# Fitting a minibinder to the helices of a copper-binding protein

The chemical problem at this site was how to grip a helical surface where alanines and aliphatic side chains lie among serines and charged groups. A binder had to cover the greasy parts closely without stranding a polar group or pressing like charges together. The target was a four-helix bundle copper-binding protein from Verrucomicrobiota, and the binder an 84-residue minibinder. Every structure and binding outcome here came from a model, and none was measured.

Target sequence: MPTQETFPAGKNLPMDTATNKTSLRRREALLAFAATTVTLGGRSELPAAEPAGHAGHGNGAADRCAQACADSMLSCSKHVSHCAHHLAQGHKDYARCLELCIGCLQLCGACIGTCYGPMGVTAADACAKACDLCATECEKFPADEPMKTHAKLCRDCAKACRDFVKAHA

Starting binder sequence: MRQLEVMRRALEKAARRSGDSSPAVVSAYLKVLFVLQLAGEDHPYSREQMKRVARNLMAVMKDAPHTDEEADALVDDYIEAEAQ

Predicted complex (target, then binder):
Amino acid sequence: MPTQETFPAGKNLPMDTATNKTSLRRREALLAFAATTVTLGGRSELPAAEPAGHAGHGNGAADRCAQACADSMLSCSKHVSHCAHHLAQGHKDYARCLELCIGCLQLCGACIGTCYGPMGVTAADACAKACDLCATECEKFPADEPMKTHAKLCRDCAKACRDFVKAHA
Amino acid sequence: MRQLEVMRRALEKAARRSGDSSPAVVSAYLKVLFVLQLAGEDHPYSREQMKRVARNLMAVMKDAPHTDEEADALVDDYIEAEAQ
Repeated sequence: MPTQETFPAGKNLPMDTATNKTSLRRREALLAFAATTVTLGGRSELPAAEPAGHAGHGNGAADRCAQACADSMLSCSKHVSHCAHHLAQGHKDYARCLELCIGCLQLCGACIGTCYGPMGVTAADACAKACDLCATECEKFPADEPMKTHAKLCRDCAKACRDFVKAHA
Repeated sequence: MRQLEVMRRALEKAARRSGDSSPAVVSAYLKVLFVLQLAGEDHPYSREQMKRVARNLMAVMKDAPHTDEEADALVDDYIEAEAQ
């Protein structure tokens, strides 16, 4: 349990440093912001209450999709650590799975929020495909129990996303 | 948030050192930095282990060709940014 890295909190970190070359630094900072939305991906939670109380017709499929995507994000965050640990030991064949897991985490995170809006079918379709790609790669490691566990969860998430697409297409 | 600022500082150091800011390279660097940060919360990695992770992950990112020296330098930048 104490996987706490001792990285100190509380350092003073400016959001944007005006002392750098402005246009290049700003472009780099914007790219960093665009790429780092996944830092919250360790939490299993449903999206914050959208205006609840709409008739709920189809909310069941959206709720199941959002929950599956949240569960997938949690699993992906643990799976990143699993694959990185193998790479640290020199097991290079884990790198492809790690790269796919990063993409899967990002798309599932995006899907949680968007499945309750007009882009839900598009997001769920992409997320289903990402989860299947990740599962296929993990299934290449049949003796690795964490890989098998993650692959099954990815397959379950892909199914929930496809069910959502069918219900809302 | 603290994690975003560490990644931003490390990316700035890498860009300053290499002079390369192509989107493919920035994307590869961010993926490596994200992995180092997330995995490091679960296990204390040595500098050499972090370099092995970076080298092996970047090797599959065909859109961002790199050298081992560049991957190693990114890890050094990350460690400096974390220690700040």

In the starting model, binder helix 2 laid K31, F34, V35 and L38 across a patch that included target V80, L98 and I102, while binder D42 hydrogen-bonded to target S81. Binder helix 3 ran from target A88 and L87 toward A95 and E99. Each mutant was built on the incumbent, the best design up to that point, and compared with it.

## Helices 2 and 3 against the aliphatic face

With E5D, V35A and Q49E, predicted binding fell steeply. The mutant had no dependable pose, so only the old contacts could be read. Binder V35 had rested on target V80, L98 and I102, binder Q49 had lain on target A88, and binder E5 had only grazed the target. Shrinking valine to alanine plausibly left a gap in the hydrophobic patch, though the other changes could have contributed.

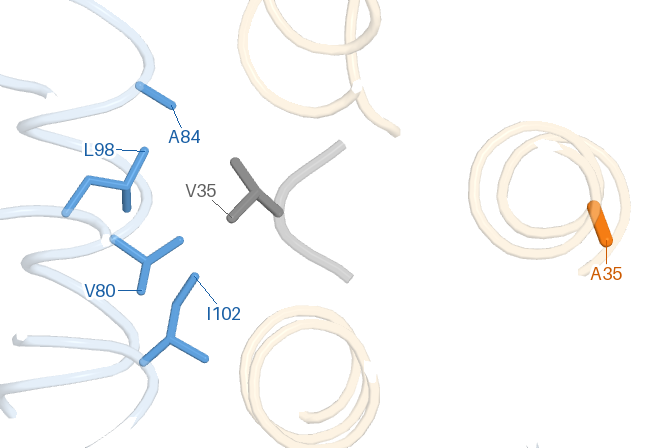
V35A laid onto the earlier design's pose near target V80, A84, L98 and I102, with the old side chain gray, the new one orange and target residues blue. Dashes in these pictures mark polar contacts in a single prediction; the discussion ignores those that don't recur across predictions.

Introducing V6I, K31E and F34Q lowered modelled binding sharply. Binder position 6 had no steady contact either way. Binder K31 had packed on target I102, whereas glutamate there put a negative charge near target E99. Binder Q34 kept target I102 and hydrogen-bonded to target Q106, but lost the phenylalanine's contact with target V38. The pose moved, and binder V35, L38 and V60 each lost packing. Repulsion and the missing ring probably outweighed the new hydrogen bond.

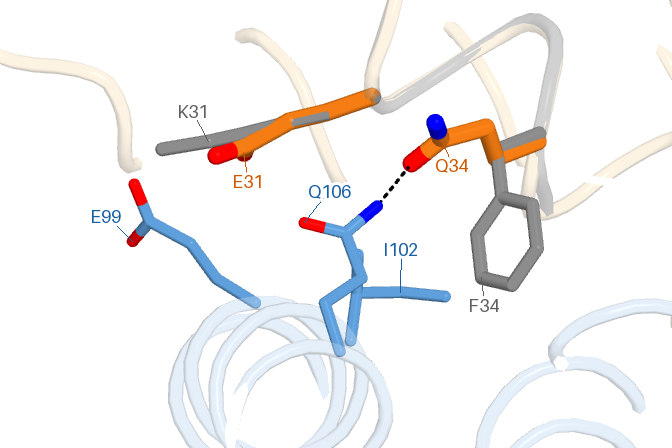
F34Q and K31E near target E99, I102 and Q106, with the old binder laid onto the new pose.

When Q3S and V53L were made, binding was predicted to be poorer. Binder position 3 had no steady contact before or after, and the leucine in helix 3 met the same target A84, L87 and A88 as the valine. The binder nevertheless shifted: its Y45 gained a hydrogen bond to target H85, and its Q49 left target A88. The longer side chain may have nudged the helix out of a close fit.

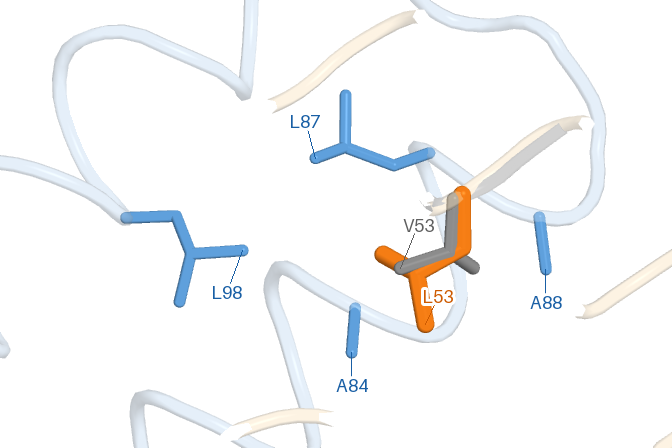
V53L near target A84, L87, A88 and L98, with the old binder laid onto the new pose.

Once P44G and R52E were in the sequence, computed affinity was far lower. No reliable complex emerged. Binder R52 had hydrogen-bonded to the backbone of target A88 and lain against target A88 and G90, and glutamate cannot donate to a backbone carbonyl as arginine can. Binder P44 had no steady contact, but glycine might also have loosened its loop.

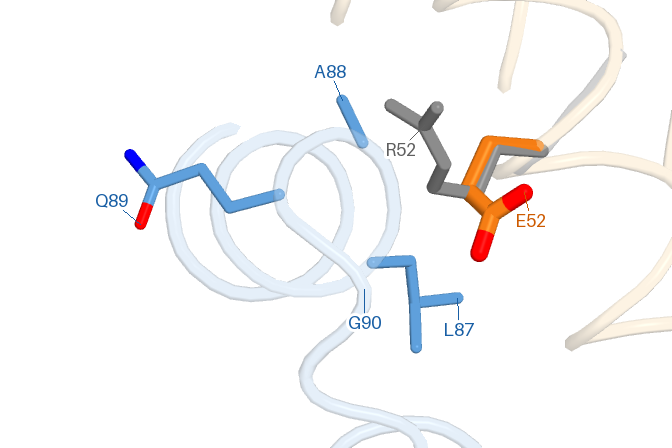
R52E laid onto the earlier design's pose near target L87, A88, Q89 and G90.

Predicted binding strength for Q49I with V53D was far below the incumbent's. The model could not place this binder with any certainty. Both positions had covered target A88, and binder V53 had also touched target A84 and L87. Burying a carboxylate against these nonpolar groups is costly, which made aspartate the likelier culprit, although the pairing left that unproven.

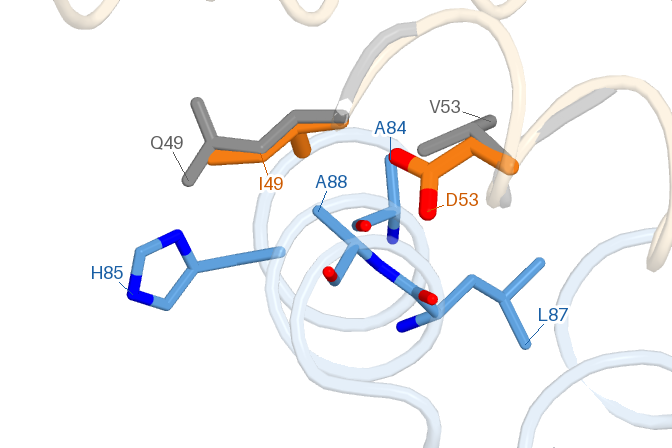
V53D and Q49I laid onto the earlier design's pose near target A84, H85, L87 and A88.

With L30I and K31L in helix 2, modelled binding dropped a long way. The pose shifted, and binder position 30 went from brushing target L31 to no steady contact. Leucine at binder position 31 still packed on target I102, so the contacts did not explain the loss. Both this change and K31E removed a positive charge near target E99, which may have mattered.

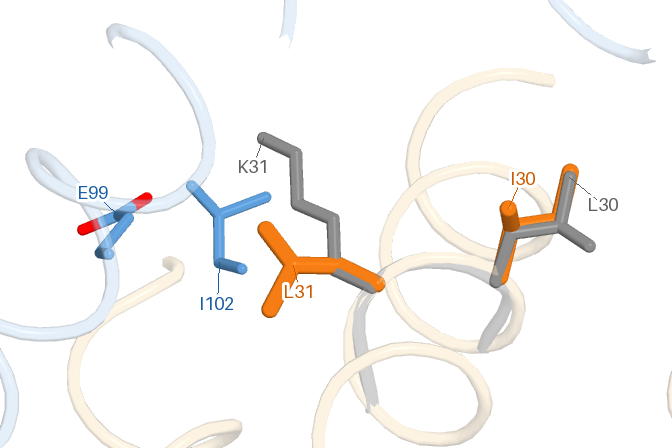
K31L and L30I near target E99 and I102, with the old binder laid onto the new pose.

## The rim, from target S77 to E99

Introducing Q3R and N56A raised predicted binding. Binder position 3, in helix 1, still had no steady contact. In helix 3, binder N56 had hydrogen-bonded to the backbone of target L87 and packed on target L87 and K92, while alanine kept only the L87 packing. As the pose adjusted, binder M61 reached target E99 and binder Y45 lost its packing on target H85. Alanine is small and favors helices, so it may have improved the seating, but the arginine's share was unknown. Both changes entered the incumbent.

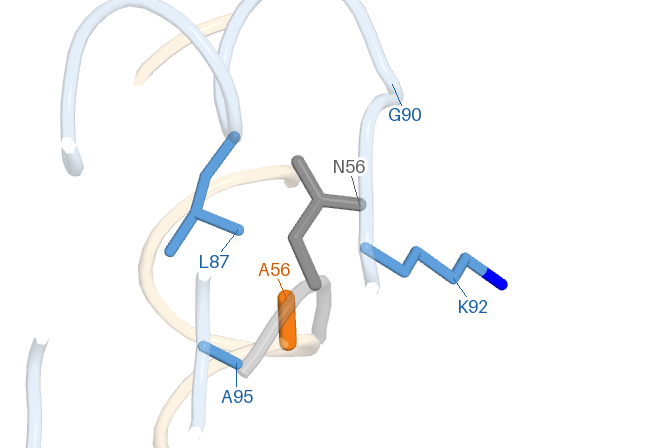
N56A near target L87, G90, K92 and A95.

When H43D and V60A were made, computed binding was much poorer. Binder V60 had spanned target A95 and E99, but alanine reached only A95. The loop aspartate merely skimmed target H85, where the histidine had made no steady contact. The binder moved, and its V53 came off target A84, suggesting that valine had helped prop helix 3 in place.

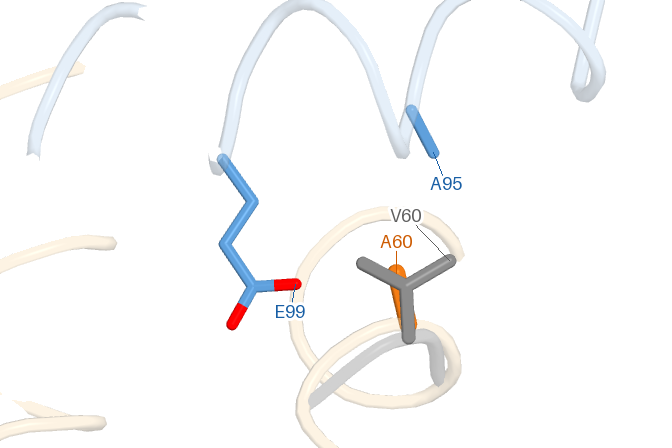
V60A near target A95 and E99, with the old binder laid onto the new pose.

Once L38A and E41P were in, predicted affinity was lower. Binder L38 had packed on target S77 and V80, whereas alanine only grazed target V80 and S81. Binder position 41 had no steady contact in either form, but proline may have distorted helix 2. In the shifted pose, binder K31 formed a salt bridge with target E99 and binder V53 lost target A84. The cost could not be assigned to the alanine alone.

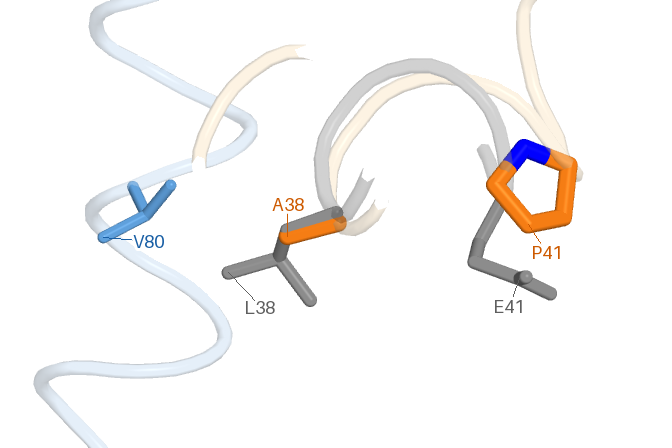
L38A and E41P with target V80, the old binder laid onto the new pose.

Modelled binding strength for D20K, D42G and L57Y fell short of the incumbent's. Binder position 20 stayed clear of the target, and glycine gave up binder D42's hydrogen bond and packing with target S81. Tyrosine kept binder L57's contacts with target L98 and E99 and added a hydrogen bond to E99. In the altered pose binder K31 also paired with target E99, but binder V60 and M61 came away from it. The new polar contacts apparently did not repay what was lost.

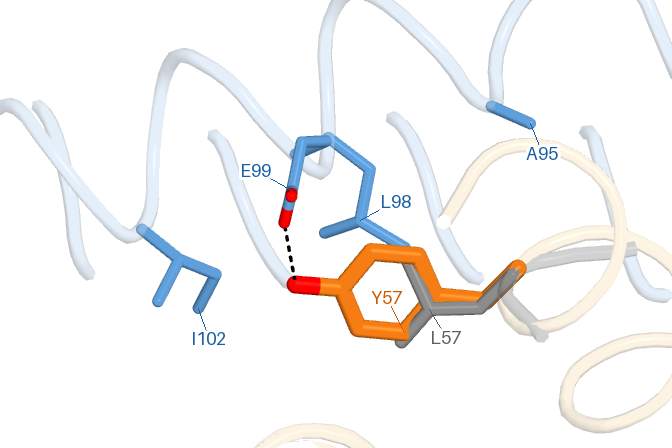
L57Y near target A95, L98, E99 and I102, with the old binder laid onto the new pose.

## The target's N-terminal helix and the adjoining patch

With P23F, L30I and L38K, all in helix 2, predicted binding went up. Binder positions 23 and 30 had lacked steady contacts, but now phenylalanine lay on target A29 and isoleucine on target F33 and A34. Lysine kept the leucine's packing on target S77 and V80, as its long hydrocarbon stem allows. The pose shifted, bringing binder R8 onto target L31 and binder V26 onto target L30, while binder V53 left target A84. Broader coverage of the target's N-terminal helix was a plausible reason for the gain. L30I had also appeared in a much poorer mutant, so it was no guarantee by itself. All three changes were carried forward.

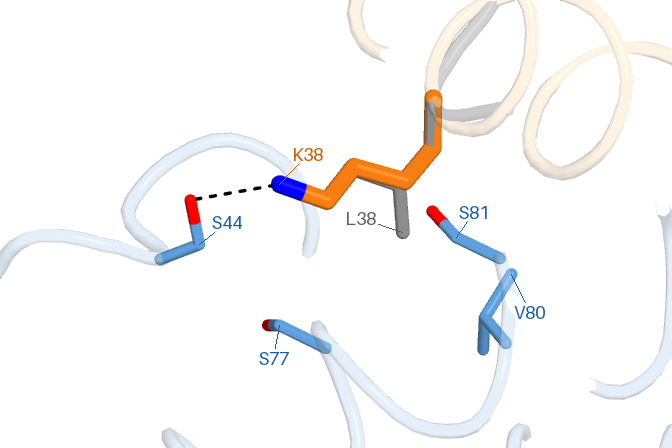
L38K near target S44, S77, V80 and S81, with the old binder laid onto the new pose.

Introducing R8D, L11Y and K38A left computed binding about the same. In helix 1, binder D8 kept the packing on target L31 and added a salt bridge to target R27, and binder Y11 newly packed on R27 too. Binder A38 gave up the lysine's packing, only brushing target V80 and S81. Elsewhere, binder F23 moved from target A29 to R26 and binder F34 gained target V38, while binder I30 lost target F33 and binder Y45 lost a hydrogen bond to the target H85 backbone. Gains and losses may have cancelled, and the incumbent stayed.

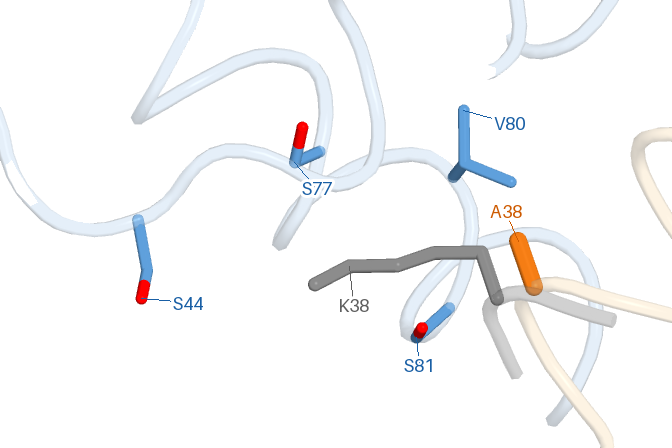
K38A near target S44, S77, V80 and S81.

When F34S, R52Q and V60S were made, binding was predicted to be far poorer. Binder F34 had filled the space among target G41, V80, I102 and L105, but serine touched only target L40. Binder Q52 lost arginine's hydrogen bond to the target A88 backbone and just skimmed that region. Binder S60 traded packing on target A95 and E99 for a hydrogen bond to E99. Binder L11 gained target L31, while binder F23, I30 and Y45 changed contacts as in the preceding mutant. Each changed position had figured in an earlier large loss, so any of them could have been responsible.

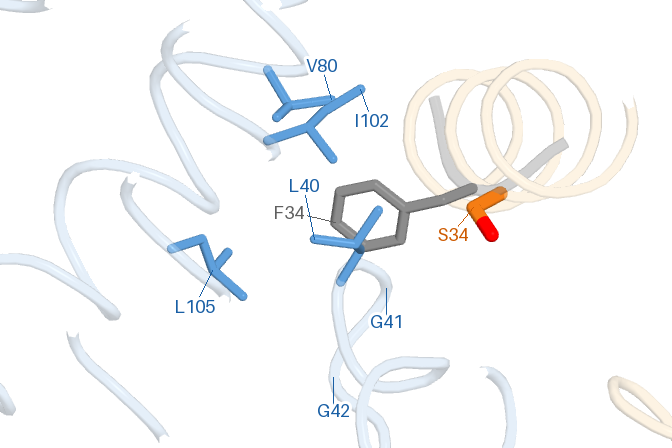
F34S near target L40, G41, G42, V80, I102 and L105.

Once F23L, V35A and A39Q were present, modelled affinity was much lower. No trustworthy pose was found. Binder F23 had covered target A29, binder V35 had packed on target L98 and I102, and binder A39 had sat just within reach of target S81 and A84. Glutamine may have crowded that spot. The recurrence of V35A in a mutant without a settled pose also pointed to the valine, without isolating it.

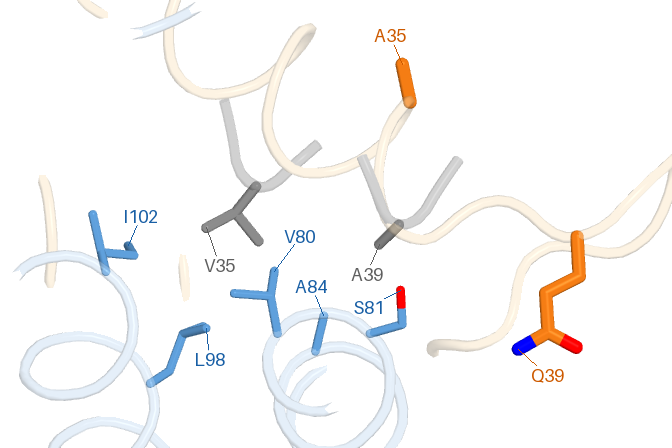
A39Q and V35A laid onto the earlier design's pose near target V80, S81, A84, L98 and I102.

Predicted binding strength for D20H with V26D was higher than the incumbent's. Binder D26, in helix 2, kept the valine's packing on target L30 and added a salt bridge to target R26. The loop histidine made no steady contact, where binder D20 had grazed that arginine. Binder S21 now hydrogen-bonded to target R26, binder F23 moved onto it from target A29, and binder F34 gained target V38, while binder I30 lost target F33. Surrounding the arginine with a carboxylate, a hydroxyl and a ring probably helped, though the two changes were not separated. Both were kept.

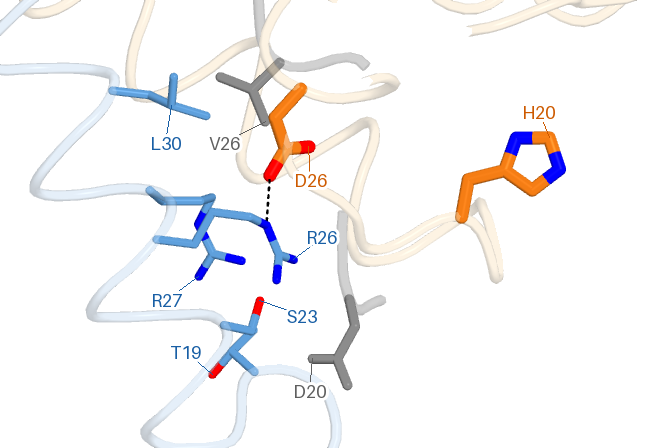
V26D and D20H near target T19, S23, R26, R27 and L30.

## The whole interface

The best design carried Q3R, D20H, P23F, V26D, L30I, L38K and N56A. It was predicted to bind far better than the start, and its interface was modelled with confidence.

Final binder sequence: MRRLEVMRRALEKAARRSGHSSFAVDSAYIKVLFVLQKAGEDHPYSREQMKRVARALMAVMKDAPHTDEEADALVDDYIEAEAQ

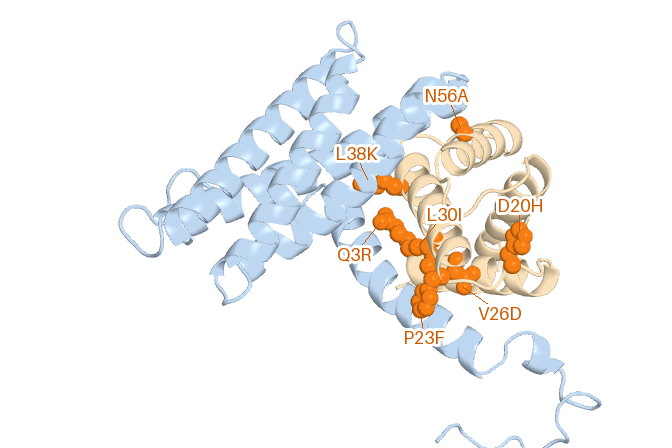
The whole final complex, target pale blue and binder pale orange, with side chains that differ from the start as orange spheres.

Because changes always came in groups, the preferences at single positions remained inferences. At the center, the predictions favored a large hydrophobic ring at binder position 34, among target T37, V38, G41, V80, I102 and L105, and valine at binder position 35 against target V80, L98 and I102. Lysine suited binder position 31, on target I102 and near E99. Binder K38 ended up hydrogen-bonded to target S77 and the G41 backbone, though a mutant with alanine there had held level. Binder D42 supplied a hydrogen bond to target S81.

Along helix 3, the predictions favored arginine at binder position 52 for the target A88 backbone, followed by closely fitting nonpolar residues: binder V53 and A56 at target L87, and binder L57 and V60 toward target L98, A95 and E99. On the target's N-terminal helix, they favored an acid and an aromatic ring at target R26, supplied by binder D26 and F23, with binder I30 covering target L30 and A34.

The predictions disfavored mutants that put acids at binder positions 31, 52 or 53, shrank positions 34, 35 or 60, enlarged positions 53 or 57, or brought proline or glycine into the end of helix 2. New polar contacts accompanied a predicted gain when the central packing survived, and did not rescue mutants that gave it up.